Designing a minibinder against PhoB

The target is PhoB, the phosphate regulon transcriptional regulatory protein of Ascidiaceihabitans. The sequence used here may represent a single domain: MARILVLEDNWVFSNLICTSLAEHGHETKACVDASSALAAFKSERFDLVIADIIIRKDGVPVADGGYSLISNIKTIKEAQRRYIPIIAISGSVHNEGMQYLLVTAKGLGADVAMAKPFAPHQLIAQIETLLADAPD

The site spans helices and neighboring loops, and a 71-residue minibinder lies across it with two helices of its own. The starting design is: SKKRKIKRMKKTLREFIKTYEDFKKIVIKEQKESKGTDKEKKELKDMKFILRLLLHAVQAYQKRLNKVINS

This is the structural model for those sequences.
Amino acid sequence: MARILVLEDNWVFSNLICTSLAEHGHETKACVDASSALAAFKSERFDLVIADIIIRKDGVPVADGGYSLISNIKTIKEAQRRYIPIIAISGSVHNEGMQYLLVTAKGLGADVAMAKPFAPHQLIAQIETLLADAPD
Amino acid sequence: SKKRKIKRMKKTLREFIKTYEDFKKIVIKEQKESKGTDKEKKELKDMKFILRLLLHAVQAYQKRLNKVINS
Repeated sequence: MARILVLEDNWVFSNLICTSLAEHGHETKACVDASSALAAFKSERFDLVIADIIIRKDGVPVADGGYSLISNIKTIKEAQRRYIPIIAISGSVHNEGMQYLLVTAKGLGADVAMAKPFAPHQLIAQIETLLADAPD
Repeated sequence: SKKRKIKRMKKTLREFIKTYEDFKKIVIKEQKESKGTDKEKKELKDMKFILRLLLHAVQAYQKRLNKVINS
């Protein structure tokens, strides 16, 4: 059982993820913006983070979304010497640009980067692999 | 060591800058070749948004590196 932070602004997809994780015995905390997700990360204990790279407000994509969360968590977890894997996810806004987004997310600190759409079982498999790799 | 970590982070920063600049070249080329159709305008808008996100990533990593240098 793990406690998982989820940054996803799309309610339908967030609910699908969180329901699937609960069915596999995991707790979730869902946030719709990067600032609330970072605040939760600082105030609560999490074993894994799922971060959507592109976050929207009022239907409009905002520039400061998953990247800032990933980068901040990487800094915090390194300073605290914590093993907290990060999965970046992104839906395409442009086909050619998608690979640039995913590569950059991994460079910032994501352990896995996944393009939407994917089946919930694909996400669960990645989560279970990353959690099984935890030291001690 | 701190010196080796900084050297590794500087290399990573150069890779983010190259990623940004490589995509920027694509955006500039598409903008010059655009015939101004609605589909092309939408595609350029999406590409420019991605470019802004890549720039944010460069800036975020630069801040991380500066924090390590000053620690």

Binder helix 1 runs along the target helix carrying Tyr100, Thr104 and Leu108. Binder helix 2 meets that same stretch, as well as target Tyr67 and Ser71 and the loops around target Pro61 and His94.

All structures and binding outcomes here are computed, not measured in a laboratory. Each candidate carries one binder mutation and is compared with the current lead, which at first is the starting design.

Problem: To begin with a basic question, what does tyrosine in place of Leu53 do to affinity?

Solution: It reduces predicted affinity, so leucine stays. On helix 2, Leu53 rests against target Ile54 and Leu101. A bulky aromatic ring may fit poorly there, but the candidate cannot be placed reliably on the target, so no new contacts support that inference.

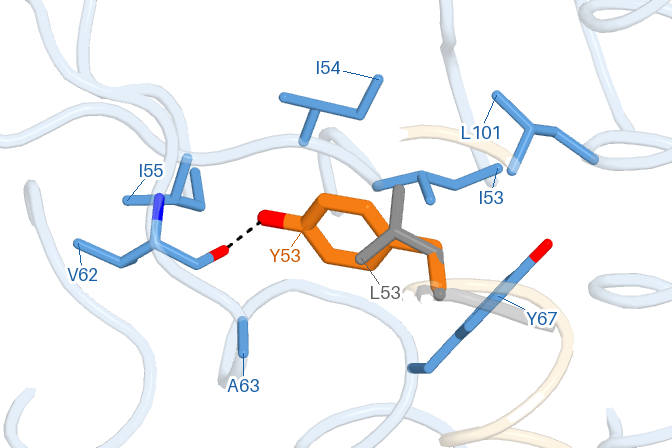
Tyrosine (orange) in place of binder Leu53 (gray), with target residues including Ile54, Tyr67 and Leu101 in blue. Only one of the repeated predictions is pictured each time, with dashes for its possible hydrogen bonds; the description keeps to bonds found in a majority of the models.

Problem: Good or bad for binding: serine in place of Leu54?

Solution: Very bad, by prediction, and the mutation is dropped. Leu54 reaches from helix 2 to target Tyr100, Leu101 and Thr104. No dependable arrangement emerges for the serine candidate, though such a small, polar side chain would presumably leave this largely nonpolar patch uncovered.

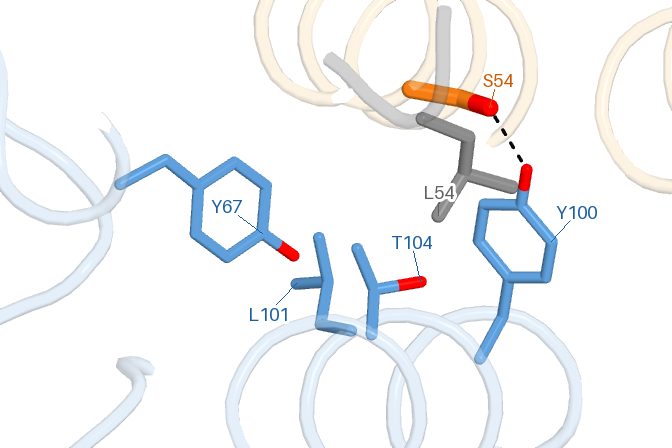
Serine in place of binder Leu54, near target Tyr100, Leu101 and Thr104.

Problem: Rank alanine in place of Phe16 against the current lead: which binds more strongly?

Solution: Neither; the predictions look equivalent, and the current lead stands. Phe16, on helix 1, covers target Thr104, Gly107 and Leu108. Alanine makes no consistent contact, and binder Arg64 loses its hydrogen bond to the backbone of target Leu108. The ring apparently contributes less than its contacts suggest.

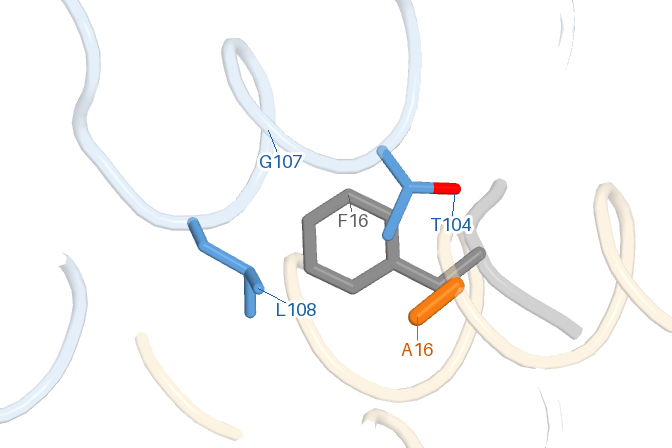
Alanine in place of binder Phe16, opposite target Thr104, Gly107 and Leu108.

Problem: What does serine in place of Ile50 do to affinity?

Solution: It lowers computed affinity, so isoleucine remains. Ile50, on helix 2, nestles among target Val93, His94, Gly97 and Leu101, whereas serine reaches only Leu101. Binder Asp46 and Met47 also lose touch with target Val93 and His94, respectively. Serine seems too short to support this junction of loop and helix.

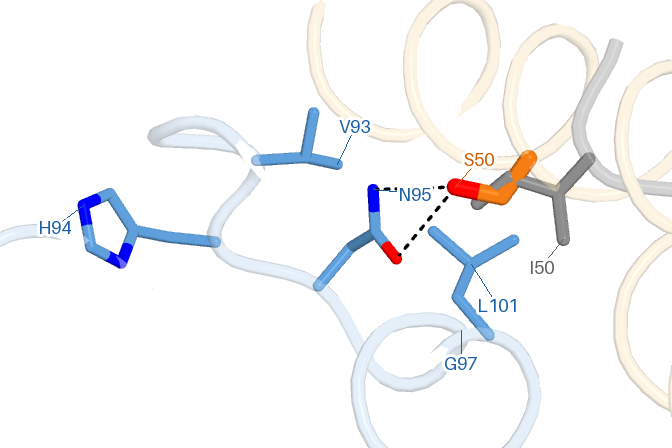
Serine in place of binder Ile50, among target Val93, His94, Gly97 and Leu101.

Problem: Is leucine in place of Tyr61 good or bad for binding?

Solution: Neither, as modelled, and tyrosine is retained. Tyr61 leans from helix 2 onto target Leu108, while leucine finds no lasting partner. Binder Ile50 also slips off target His94. The similar result suggests that the tyrosine's packing is dispensable.

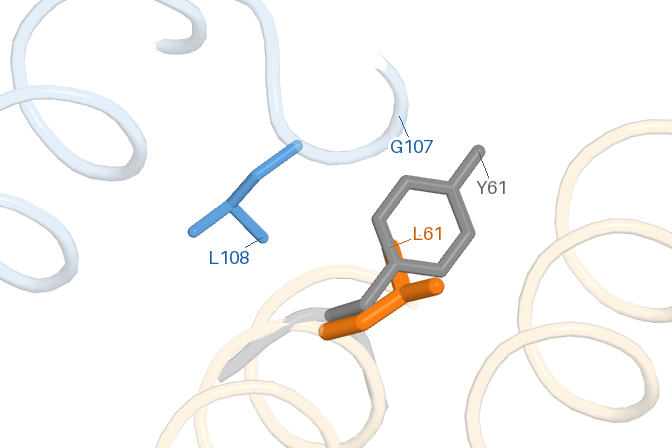
Leucine in place of binder Tyr61, beside target Gly107 and Leu108.

Problem: Which binds more strongly, the current lead or the candidate with leucine in place of Ile26?

Solution: The candidate is predicted to be far stronger and becomes the current lead. Ile26, on helix 1, touches target Glu96 and Tyr100; leucine keeps only Tyr100. The gains appear on helix 2, where binder Phe49 meets target Val60, and binder His56 meets target Pro61 and hydrogen-bonds to the backbone of target Val62. Leucine branches farther from the backbone and generally suits helices better, so it may help the whole binder settle. Its own contacts do not explain the gain.

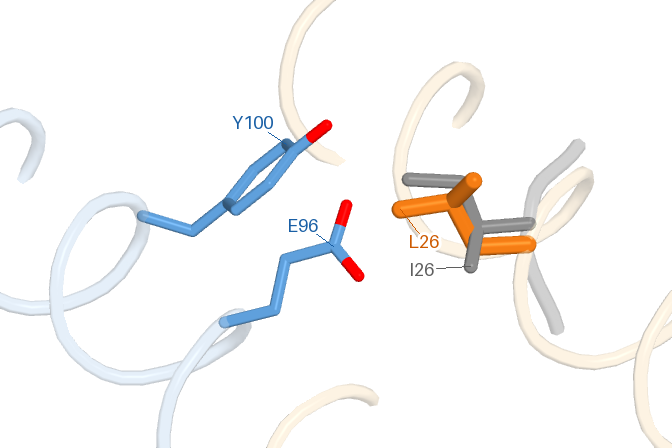
Leucine in place of binder Ile26, next to target Glu96 and Tyr100.

Problem: What happens to affinity with lysine in place of Glu43?

Solution: It is expected to fall, so glutamate stays. Glu43, on helix 2, forms a hydrogen bond with target His94. Lysine still touches the histidine but makes no such bond, which suggests that the polar link matters more than simple contact.

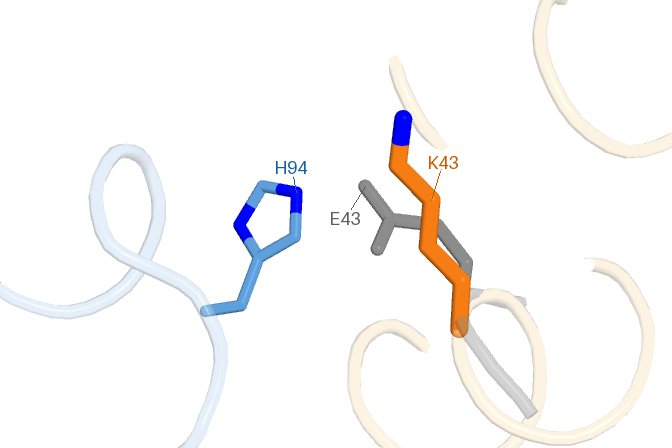
Lysine in place of binder Glu43, with target His94.

Problem: Good or bad for binding: leucine in place of Ala60?

Solution: Good, according to the prediction, and Leu60 joins Leu26 in the current lead. From helix 2, alanine only grazes target Tyr67, Ser68 and Ser71, whereas leucine sits firmly against them. Binder Leu53 also gains target Tyr67, and binder Ala57 gains target Leu108, although binder Phe49 gives up some contacts. The larger side chain probably fills spare room between the helices.

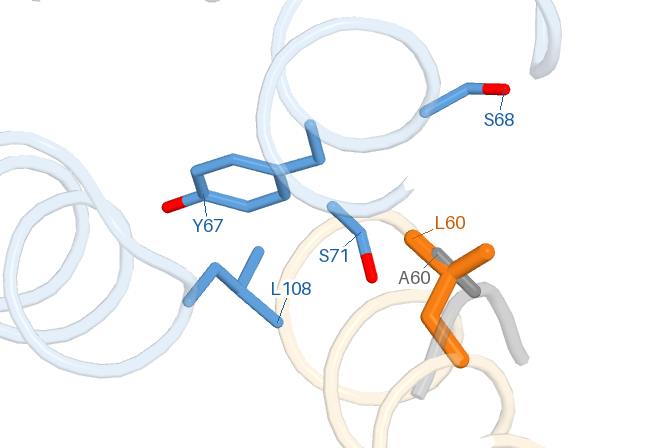
Leucine in place of binder Ala60, facing target Tyr67, Ser68 and Ser71.

Problem: How does lysine in place of Tyr61 rank against the current lead?

Solution: The current lead is predicted to bind far more strongly and is kept. Tyrosine's contact with target Leu108 gives way to a positive charge near target Lys74, and binder Leu60 and Arg64 lose their links to target Ser71. Since leucine is tolerated here without the Leu108 contact, charge repulsion is the likelier cause.

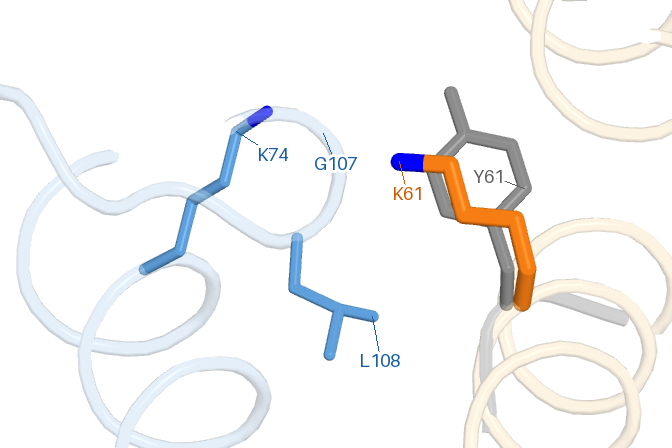
Lysine in place of binder Tyr61, near target Lys74 and Leu108.

Problem: What does tyrosine in place of Phe16 do to affinity?

Solution: It sharply reduces modelled affinity and is set aside. The added hydroxyl hydrogen-bonds to the backbone of target Gly107 and Leu108, but the ring stops packing against target Thr104 and Leu108. Alanine loses that packing harmlessly, so the trouble may lie in accommodating a polar group, which must shed water to enter the interface.

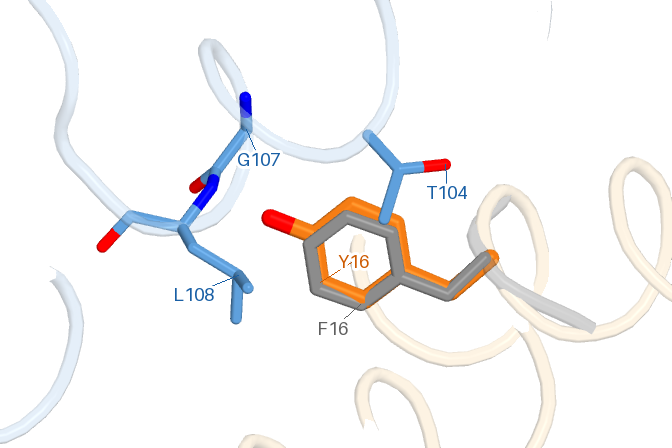
Tyrosine in place of binder Phe16, alongside target Thr104, Gly107 and Leu108.

Problem: Is phenylalanine in place of Leu53 good or bad for binding?

Solution: It is computed to be very bad, so leucine remains. Leu53 now contacts target Ile54, Tyr67 and Leu101. Phenylalanine keeps Ile54 but trades the others for target Pro61, and binder Leu60 parts from target Ser71. Together with the tyrosine result, this suggests a space poorly shaped for aromatic rings.

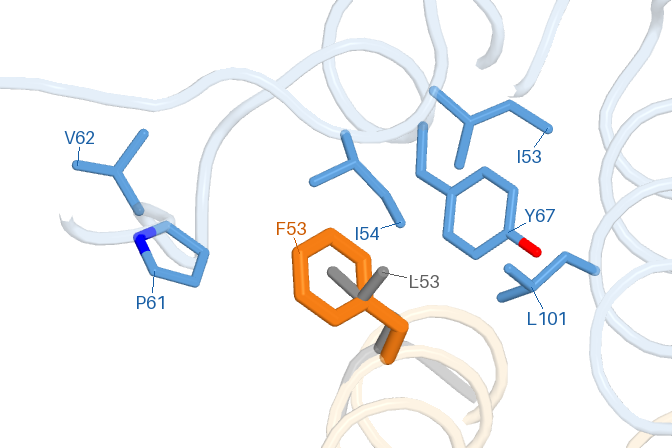
Phenylalanine in place of binder Leu53, among target Ile54, Pro61, Tyr67 and Leu101.

Problem: Rank glutamine in place of Arg64 against the current lead: which is stronger?

Solution: The current lead, by a wide predicted margin, so arginine stays. Arg64, on helix 2, lies against target Lys74 and hydrogen-bonds to target Ser71 and the Leu108 backbone. Glutamine merely brushes target Ser71 and Thr75. It probably lacks the reach and the spread of hydrogen-bond donors needed to bridge these target helices.

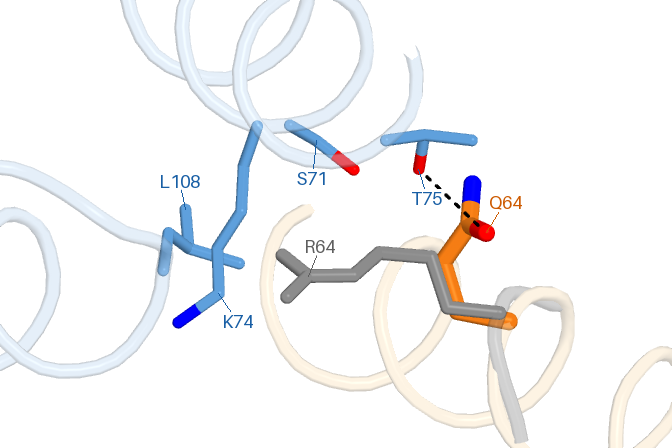
Glutamine in place of binder Arg64, with target Ser71, Lys74, Thr75 and Leu108.

Problem: How does lysine in place of Ile50 affect affinity?

Solution: It leaves predicted affinity about the same and is not carried forward. Lysine preserves isoleucine's contacts with target Gly97 and Leu101 and adds hydrogen bonds to target Ser92 and the backbone of target His94 and Glu96. Binder Glu43, however, loses its bond to that histidine. Unlike serine, lysine has a long hydrocarbon stem that may stand in for isoleucine while the polar gains and losses cancel.

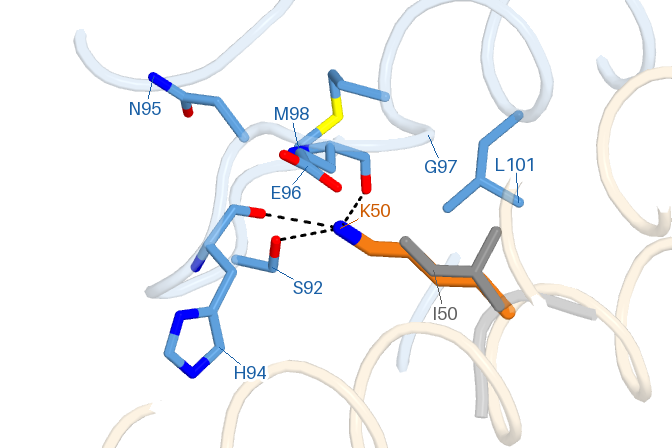
Lysine in place of binder Ile50, near target Ser92, His94, Glu96, Gly97 and Leu101.

Problem: Good or bad for binding: leucine in place of Phe16?

Solution: Good, as computed, and the current lead now carries Leu16, Leu26 and Leu60. Leucine keeps target Thr104 and Gly107 while releasing target Leu108, and binder Thr12 comes into contact with target Gly107. A medium-sized nonpolar side chain may let helix 1 sit closer than a ring allows, while supplying packing that alanine lacks.

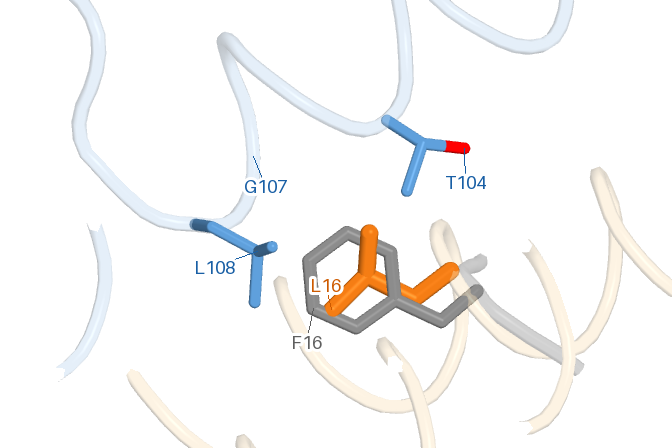
Leucine in place of binder Phe16, facing target Thr104, Gly107 and Leu108.

Problem: Which binds more strongly, the candidate with valine in place of Leu53 or the current lead?

Solution: Neither; their modelled binding is similar, and leucine is retained. Valine loses target Ile54 but holds target Tyr67 and Leu101, the contacts that phenylalanine surrenders. These helix residues therefore seem to matter more here than the loop does.

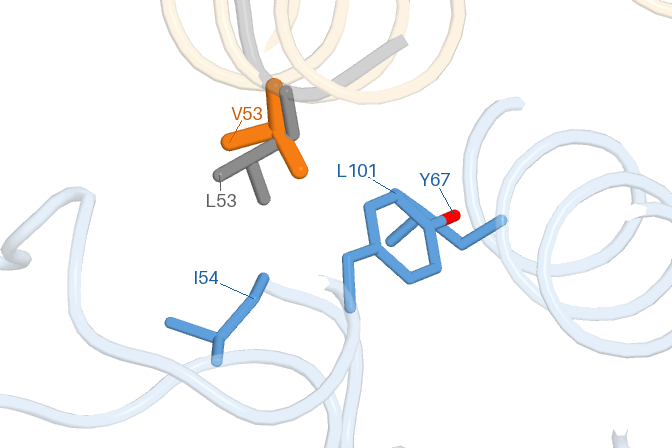
Valine in place of binder Leu53, beside target Ile54, Tyr67 and Leu101.

Problem: What does tyrosine in place of Leu54 do to affinity?

Solution: It greatly lowers predicted affinity and is dropped. Tyrosine retains leucine's partners and adds hydrogen bonds to the backbone of target Gly97 and Leu101. Yet binder Phe23 and Leu26 lose target Tyr100, and binder Leu16 loses target Gly107. The ring appears to pry helix 1 away, making tyrosine too large where serine seems too small.

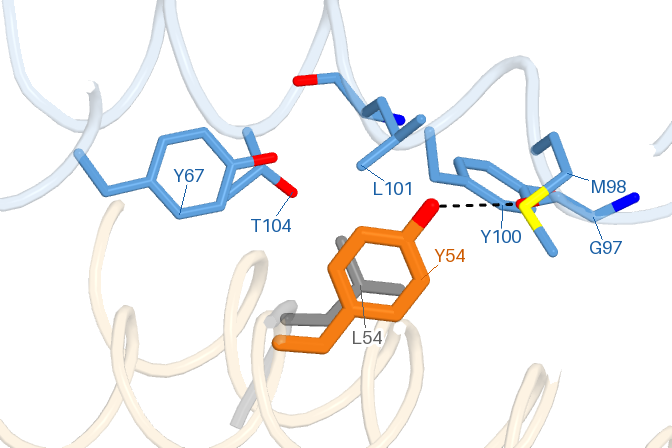
Tyrosine in place of binder Leu54, among target Gly97, Tyr100, Leu101 and Thr104.

Problem: Is valine in place of Thr19 good or bad for binding?

Solution: Neither, by prediction, so threonine stays. Both side chains rest on target Tyr100 from helix 1. Valine has nearly the same shape, with a methyl replacing the hydroxyl, so that hydroxyl probably matters little.

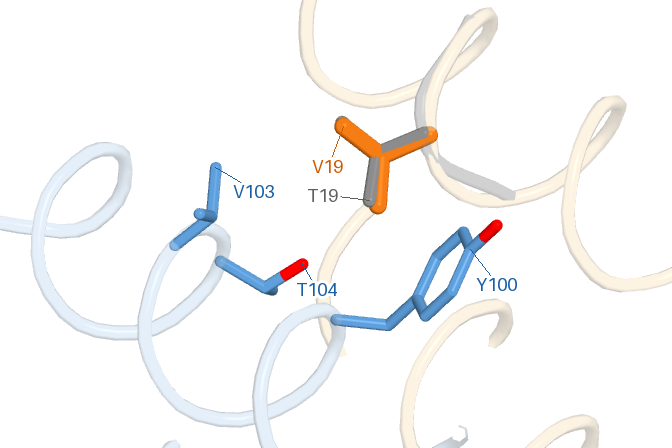
Valine in place of binder Thr19, near target Tyr100, Val103 and Thr104.

Problem: How does lysine in place of Leu16 rank against the current lead?

Solution: The current lead is expected to bind far more strongly and stands. Leucine covers target Thr104 and Gly107, whereas the lysine candidate's placement is too uncertain to assign contacts. A cost for burying polar or charged groups would fit both this result and that of tyrosine here.

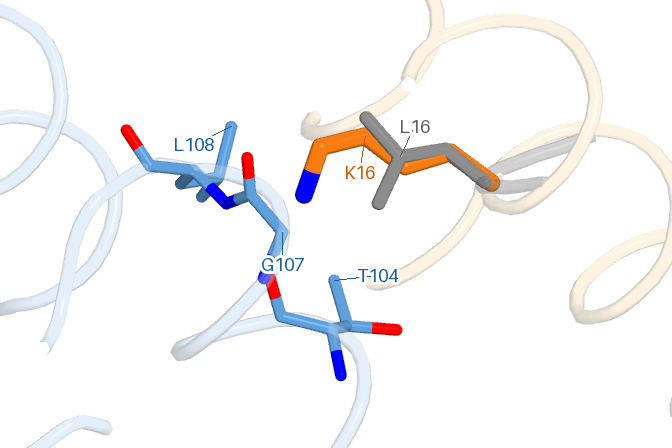
Lysine in place of binder Leu16, overlaid on the earlier design's pose, with target Thr104, Gly107 and Leu108.

Problem: What happens to affinity with serine in place of Glu43?

Solution: Computed affinity hardly changes, and glutamate is kept. Serine preserves the hydrogen bond to target His94, although binder Ile50 loses contact with that residue. Set beside the lysine result, this suggests that the bond counts and a negative charge is optional.

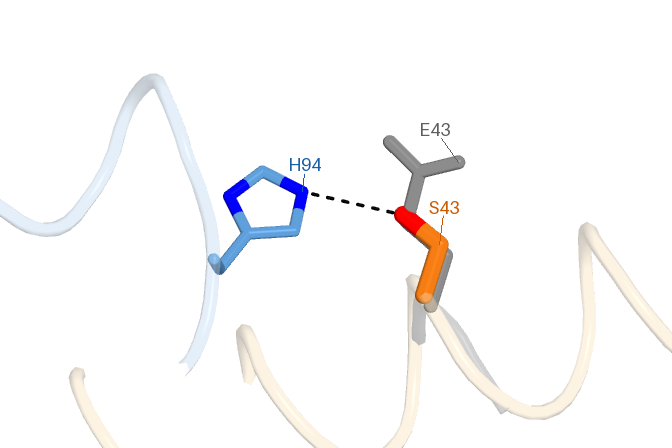
Serine in place of binder Glu43, next to target His94.

The best design overall has leucine in place of each of Phe16, Ile26 and Ala60. Its interface is confidently modelled, and its predicted binding is far better than that of the starting design. Its sequence is: SKKRKIKRMKKTLRELIKTYEDFKKLVIKEQKESKGTDKEKKELKDMKFILRLLLHAVQLYQKRLNKVINS

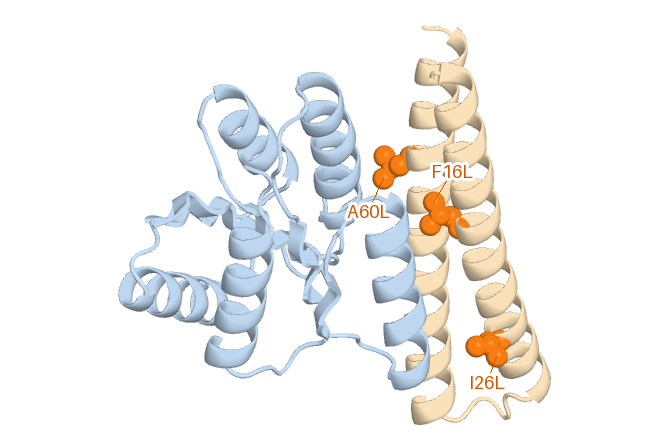
The whole final complex, with the target pale blue, the binder pale orange and the side chains that differ from the start as orange spheres.

What does PhoB want from a binder? The predictions favor a core of nonpolar, non-aromatic side chains on helix 2: leucine at binder position 54 against target Tyr100, Leu101 and Thr104, leucine or valine at 53 against target Tyr67 and Leu101, and leucine at 60 against target Tyr67 and Ser71. Binder position 50 appears to need enough hydrocarbon to cover target Gly97 and Leu101, which isoleucine or lysine supplies. On helix 1, leucine is preferred at 16 and 26, while threonine and valine serve equally at 19.

Around that core, the predictions favor a hydrogen-bond partner for target His94 at binder position 43, and arginine at 64 to bridge target Ser71 and the Leu108 backbone. On the binder, they disfavor aromatic rings at 53, tyrosine at 16 or 54, serine at 50 or 54, glutamine at 64, and lysine at 16, 43 or 61, the last of which brings its charge close to target Lys74.